Scientist: What surface does this nanobody cover on its target, a HEAT repeat protein from Aestuariispira insulae?

Colleague: A mostly helical face and its adjoining loops, where methionines and aromatic side chains lie among acidic ones. All the structures and outcomes here are computed, with none measured experimentally.

Scientist: The target sequence is: MWPDGYCKPVPPVLDDANRVSMKAAALHFDQIFAGDDVASICEAILQAAGLMKDWEWVFVRVQSMLERPDPGIRIGAMKGLGHLVRENEKLDLDAAEEMVGMWLESEDLALREQCEQVKGYILEARLHHRKLGF

The starting nanobody is: QVQLVESGGGLVQAGGSLRLSCAASGRGIKIYTMGWFRQAPGKERDIVAAIFWKSGKAYYADSVKGRFTISRDNAKNTVYLQMNSLKPEDTAVYYCNAKYPREGRKGPESSWGQGTQVTVSS

In silico complex, binder last:
């Protein structure tokens, strides 16, 4: 939960060189991921998926979150992967598909539904690439 | 049910190298991922490296990037961890992990090795 409200802008370090801003943002996200606050962790992975240029950095954190026992964290991780699929054209779609495939048979119906949604995003991304590649 | 057999741990001087291996066996096994985790005294078990079986995509904890390399032999269902430039902070019990389909519609299941001690002296 944000004490100053949800509308607070992105940290000021993003106003400088992107390299410096990304290191500060990465440290901030990793501090949140190390904690136990489900809502904060879920919000952080979504923000990281949209902000971090290095898709592999985010991808490793998504995998780590999927290993956590809390179902809310797992669902948040899969939403983060979906965001990464939609926002990062350099993402390895085969690796993303493998990650989704691991959880398609989860006992958790909400997680399975999120997996199906991300699978759909991956299909859309593959079709977009095909249309552009004549 | 997947069974894991680990080898390769030991005592080594800082700056040295070790190679861990872990073979998976079991009836009709399908593997999603294999990898290595480690646990130092008083700490939680943390990921070191993992490899997606189908694509061969590997990923690493930040603390070992550039020093450790994970690789696989699909024919033997075996994963390897080459550990170079070892530091005292790499001292831990290293556990092999495999993720695979659970019987029924239950999501992925993990198997763990017994663990192998890696000790890096200064």

Numbering runs sequentially along each chain, without an antibody scheme. The first design is K99T, in CDR3. What does the binder's Lys99 touch, and how does the mutation fare?

Colleague: Lys99 lies against the target's Glu67 and forms a salt bridge with it. Threonine is predicted to bind worse, so the starting design remains the reference. No reliable pose emerges, but a short, neutral side chain probably leaves that acid without a partner.

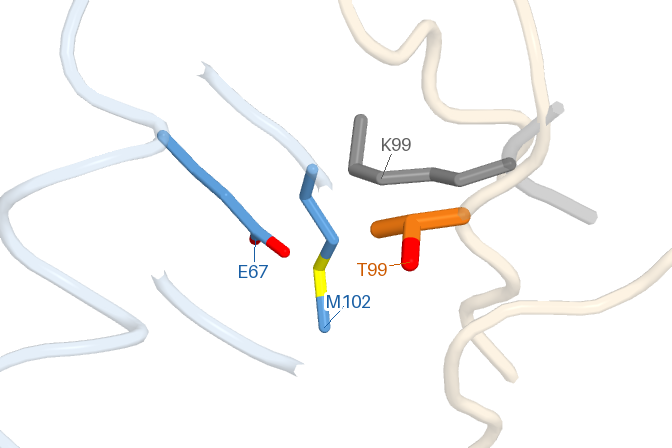
K99T near target Glu67 and Met102, with the old side chain gray, the new one orange and target residues blue. These views use one predicted model apiece and draw its polar contacts as dashes; the text counts only contacts that most of the models share.

Scientist: What about A50S, in CDR2?

Colleague: Ala50 has no consistent contact with the target. This design is predicted to bind better and becomes the reference. Ser50 hydrogen-bonds to the target's Gln63, apparently adding a polar partner with little extra bulk. Nearby, the binder's Phe52 trades contact with target Ala95 for Met102.

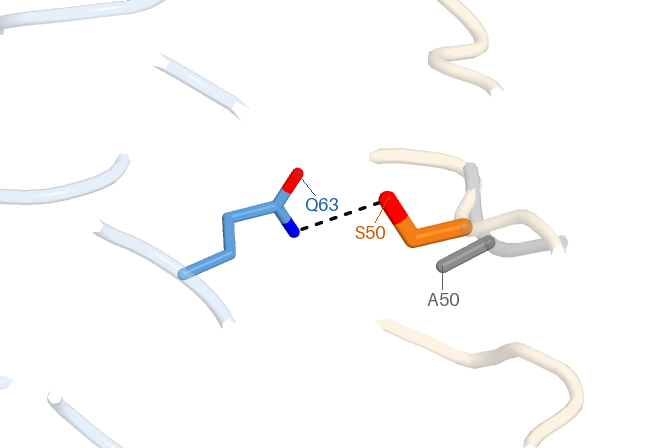
A50S with target Gln63.

Scientist: And W53S, in the same loop?

Colleague: Trp53 also lacks a steady partner. Predicted binding improves, and the mutation is kept. Ser53 only grazes target Glu98, but the binder's Lys54 now rests against that glutamate, its Ile47 meets target Val60, and its Tyr60 backbone bonds to target Glu56. Removing the bulky ring may let the loop settle.

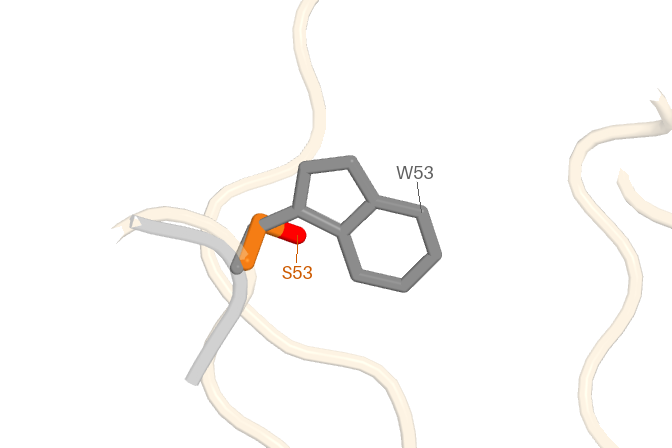
W53S, with no target residue close enough to be drawn.

Scientist: What happens with T33R, in CDR1?

Colleague: Thr33 sits against the target's Met102. Arginine is predicted to bind better, giving a new reference. It keeps that contact and adds a hydrogen bond to target Gln63 and a salt bridge to Glu67. Its long stem and charged tip seem suited to a methionine lying near an acid.

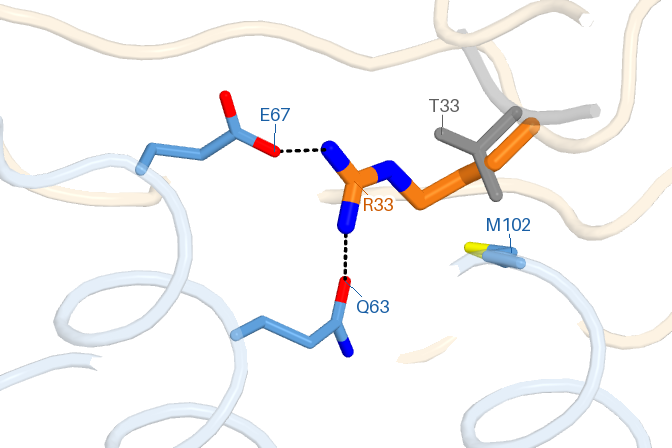
T33R with target Gln63, Glu67 and Met102.

Scientist: How about F52Y?

Colleague: The binder's Phe52 nestles among target Phe59, Gln63, Glu98, Met99 and Met102. The prediction is worse binding, so phenylalanine stays. Tyr52 hydrogen-bonds to Gln63 but loses Phe59 and Met99. Accommodating the hydroxyl probably draws the ring away from those hydrophobic partners.

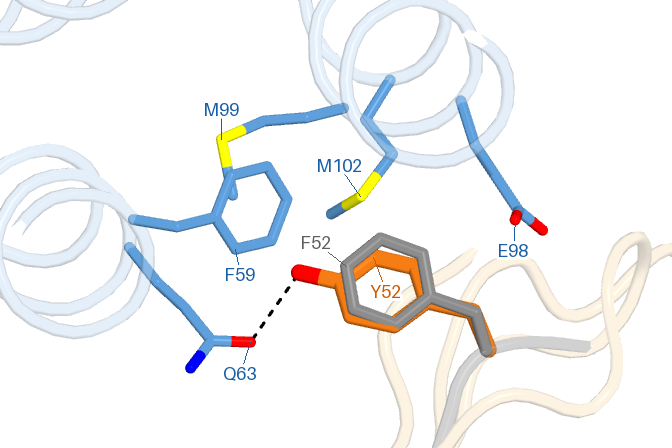
F52Y with target Phe59, Gln63, Glu98, Met99 and Met102.

Scientist: And the combination S50L+F52Y?

Colleague: Ser50 hydrogen-bonds to target Gln63, and Phe52 occupies the patch just described. The pair is predicted to bind far worse, and the reference stands. Leu50 touches Gln63 without the bond, while Tyr52 and the binder's Arg33 both lose target Met102. Since tyrosine alone costs less, leucine likely adds to the damage, perhaps through crowding.

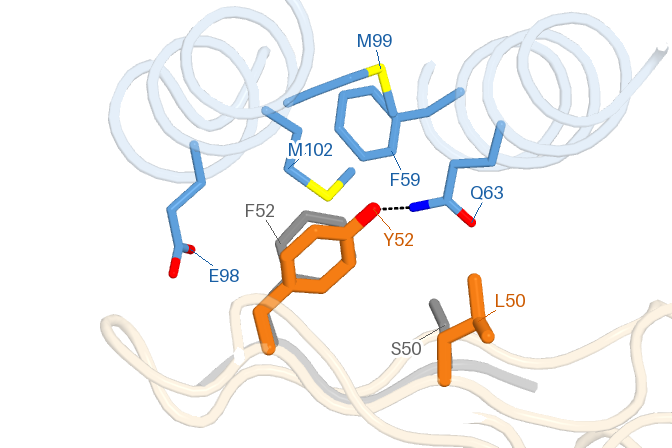
S50L+F52Y with target Phe59, Gln63, Glu98, Met99 and Met102.

Scientist: What does K57S do?

Colleague: In the reference, Lys57 of CDR2 forms a salt bridge with the target's Asp92. Serine is predicted to bind worse and is dropped. It hydrogen-bonds to Asp92, but a neutral hydroxyl seems a poor replacement for the charge. The binder's Asp62 also ends up near target Asp30, which may repel it.

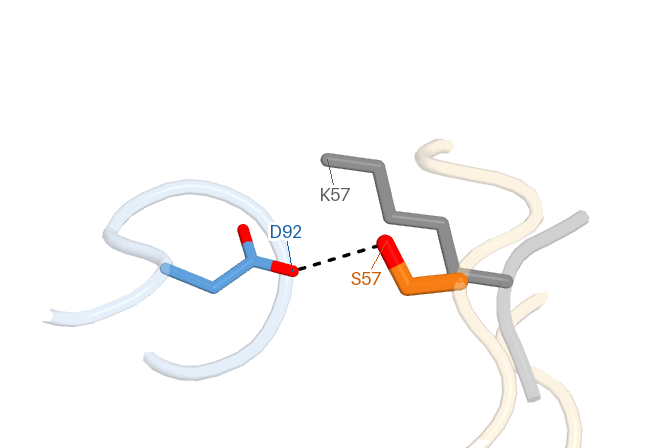
K57S with target Asp92.

Scientist: Over in CDR3, what about R105Y?

Colleague: The binder's Arg105 just brushes the target's Glu105. Predicted binding is about the same, so the reference is unchanged. Tyr105 hydrogen-bonds to target Arg112, perhaps too peripheral a contact to matter.

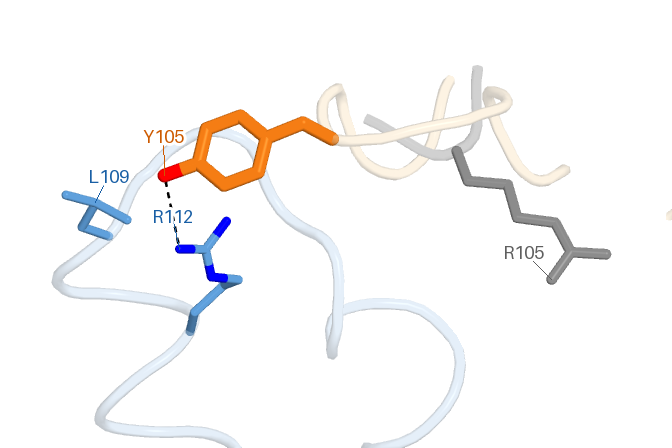
R105Y with target Leu109 and Arg112, the old binder laid onto the new pose.

Scientist: And R102V?

Colleague: The binder's Arg102 makes a salt bridge with target Glu107. Valine is predicted to bind about as well, and is not adopted. It has no lasting target contact, which suggests the bridge contributes little, possibly because water competes for both charges.

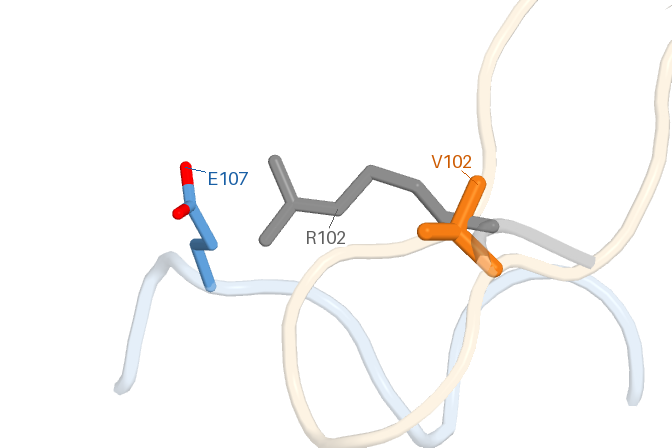
R102V with target Glu107.

Scientist: How does R105F compare?

Colleague: It replaces the same arginine, with its glancing contact to target Glu105. The prediction shows no real change, and Arg105 stays. Phe105 finds no regular partner, so the side chain here appears to matter little.

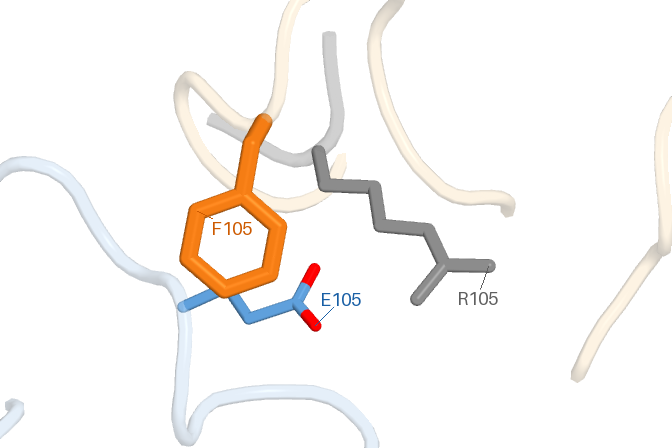
R105F with target Glu105.

Scientist: What comes of Y32S+K99L?

Colleague: The binder's Tyr32 leans on target Met102. Its Lys99 bridges to target Glu67 and by now also lies against Met102 and Trp103. Together the mutations are predicted to bind better, and both enter the reference. Ser32 still touches Met102, and Leu99 keeps Met102 and Trp103 while giving up the salt bridge.

Scientist: How does that square with K99T?

Colleague: Arg33 now pairs with Glu67, which may free position 99 to be hydrophobic, and leucine offers more nonpolar surface than threonine. But neither mutation appears alone, so the credit cannot be assigned.

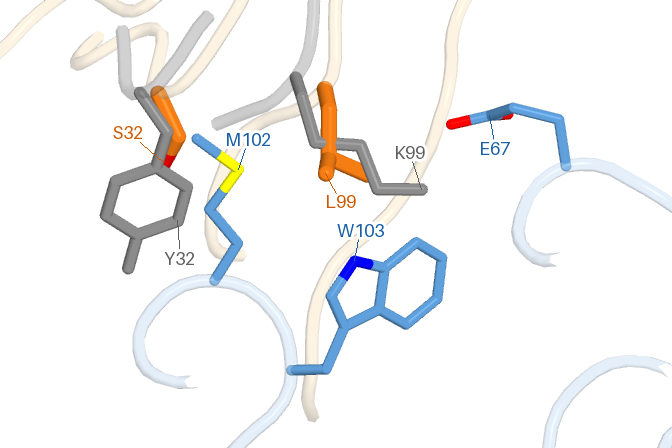
Y32S+K99L with target Glu67, Met102 and Trp103.

Scientist: What about G107H?

Colleague: The binder's Gly107 makes a backbone-to-backbone hydrogen bond with target Glu105. Histidine is predicted to bind far worse, so glycine remains. His107 rests on target Glu107, and the backbone bond is gone. That close approach probably depends on glycine's small size or flexibility.

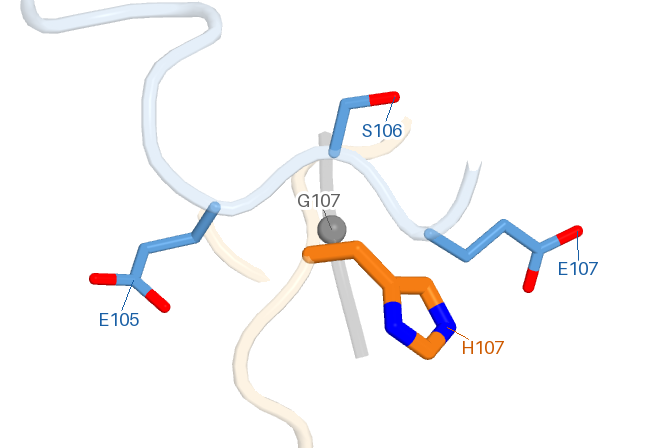
G107H with target Glu105, Ser106 and Glu107.

Scientist: And R33Q?

Colleague: The binder's Arg33 pairs with target Glu67 and lies along Met102. Far worse binding is predicted, and arginine is retained. Gln33 keeps Met102 and hydrogen-bonds to target Gln63, but loses the salt bridge. With Lys99 already gone, Glu67 has no positive partner, the likely cause.

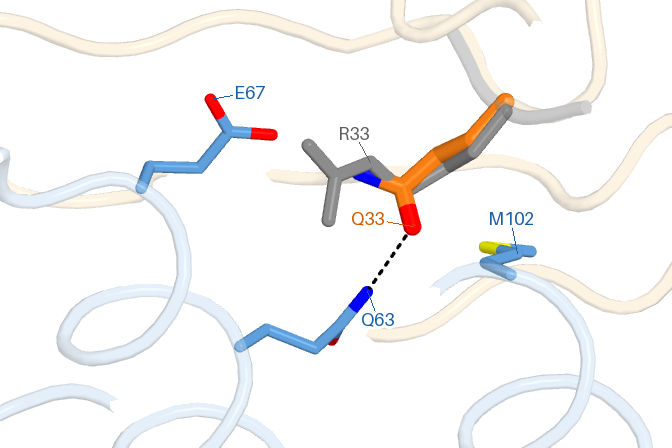
R33Q with target Gln63, Glu67 and Met102.

Scientist: How does S110K fare?

Colleague: Ser110, in CDR3, hydrogen-bonds to target Glu67. This design is predicted to bind far worse and is set aside. Lys110 gains a salt bridge to Glu67 and a bond to its backbone, but comes close to target Arg74. The binder's Phe37, Ile47 and Trp112 also lose contacts, with target Ser64, Val60 and Glu67 respectively. Repulsion and bulk plausibly outweigh the new bridge.

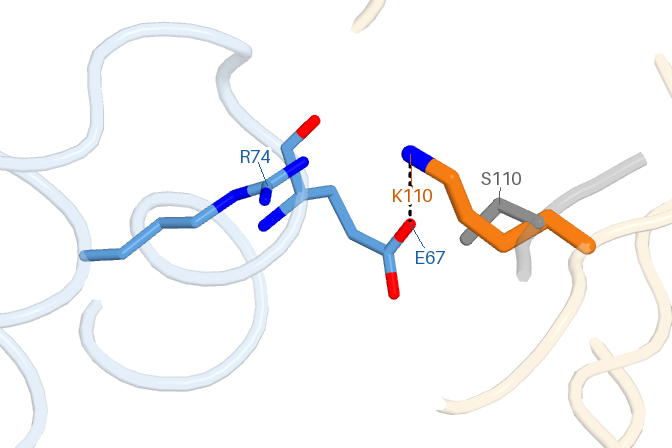
S110K with target Glu67 and Arg74.

Scientist: What happens with L99W?

Colleague: The binder's Leu99 sits against target Met102 and Trp103. Tryptophan is predicted to bind far worse, so leucine stays. Trp99 keeps both partners and hydrogen-bonds to target Glu67, yet the binder's Ser32, Phe37 and Lys54 all lose contacts. The large ring may push the surfaces apart.

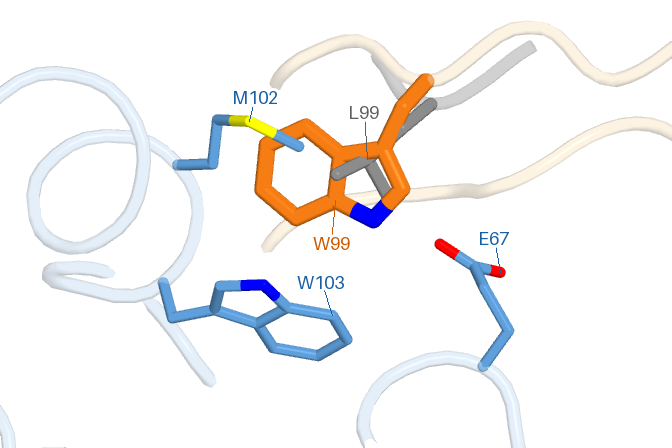
L99W with target Glu67, Met102 and Trp103.

Scientist: And L99F?

Colleague: It replaces that same leucine against target Met102 and Trp103. Predicted binding is far worse here too, and the reference holds. Phe99 touches both, but the binder's Phe37 loses target Ser64 and Glu67, and its Asp46 no longer bonds to Ser64. Rigid rings seem too bulky for this spot.

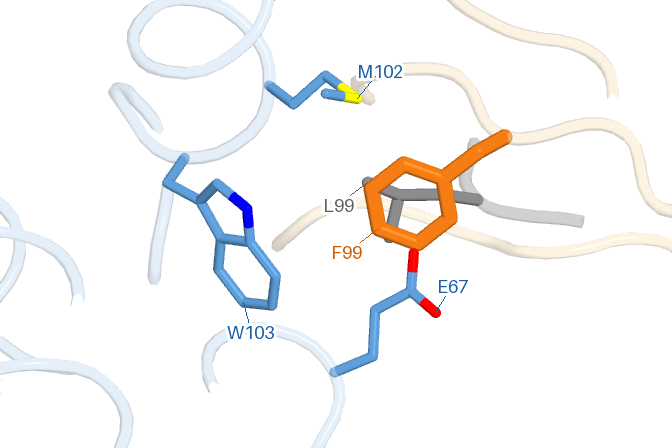
L99F with target Glu67, Met102 and Trp103.

Scientist: Which design is best overall?

Colleague: The one carrying Y32S+T33R+A50S+W53S+K99L. It has a confidently modelled interface and is predicted to bind far better than the start.

Its sequence is: QVQLVESGGGLVQAGGSLRLSCAASGRGIKISRMGWFRQAPGKERDIVASIFSKSGKAYYADSVKGRFTISRDNAKNTVYLQMNSLKPEDTAVYYCNALYPREGRKGPESSWGQGTQVTVSS

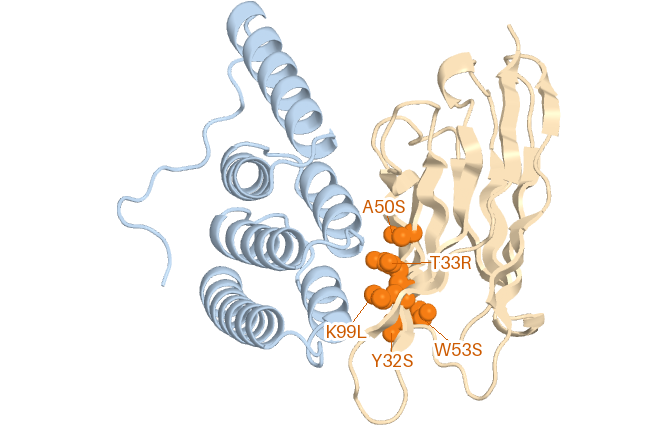
The whole final complex, with the target pale blue, the binder pale orange and side chains that differ from the start as orange spheres.

Scientist: So what does this target want from a binder?

Colleague: The predictions favor hydrophobic side chains of fitting size: Phe52 against target Phe59, Met99 and Met102, and Leu99, introduced with Ser32, against Met102 and Trp103. They favor positive charges at binder positions 33 and 57, facing target Glu67 and Asp92, and small hydroxyl groups at 50 and 110, facing Gln63 and Glu67. Serine is preferred to tryptophan at 53, and Gly107 preserves the backbone bond to target Glu105.

Binder positions 102 and 105 tolerate the changes tried. The predictions argue against tyrosine at 52, aromatic rings at 99, histidine at 107, lysine at 110 near target Arg74, and leaving target Glu67 without a positive partner.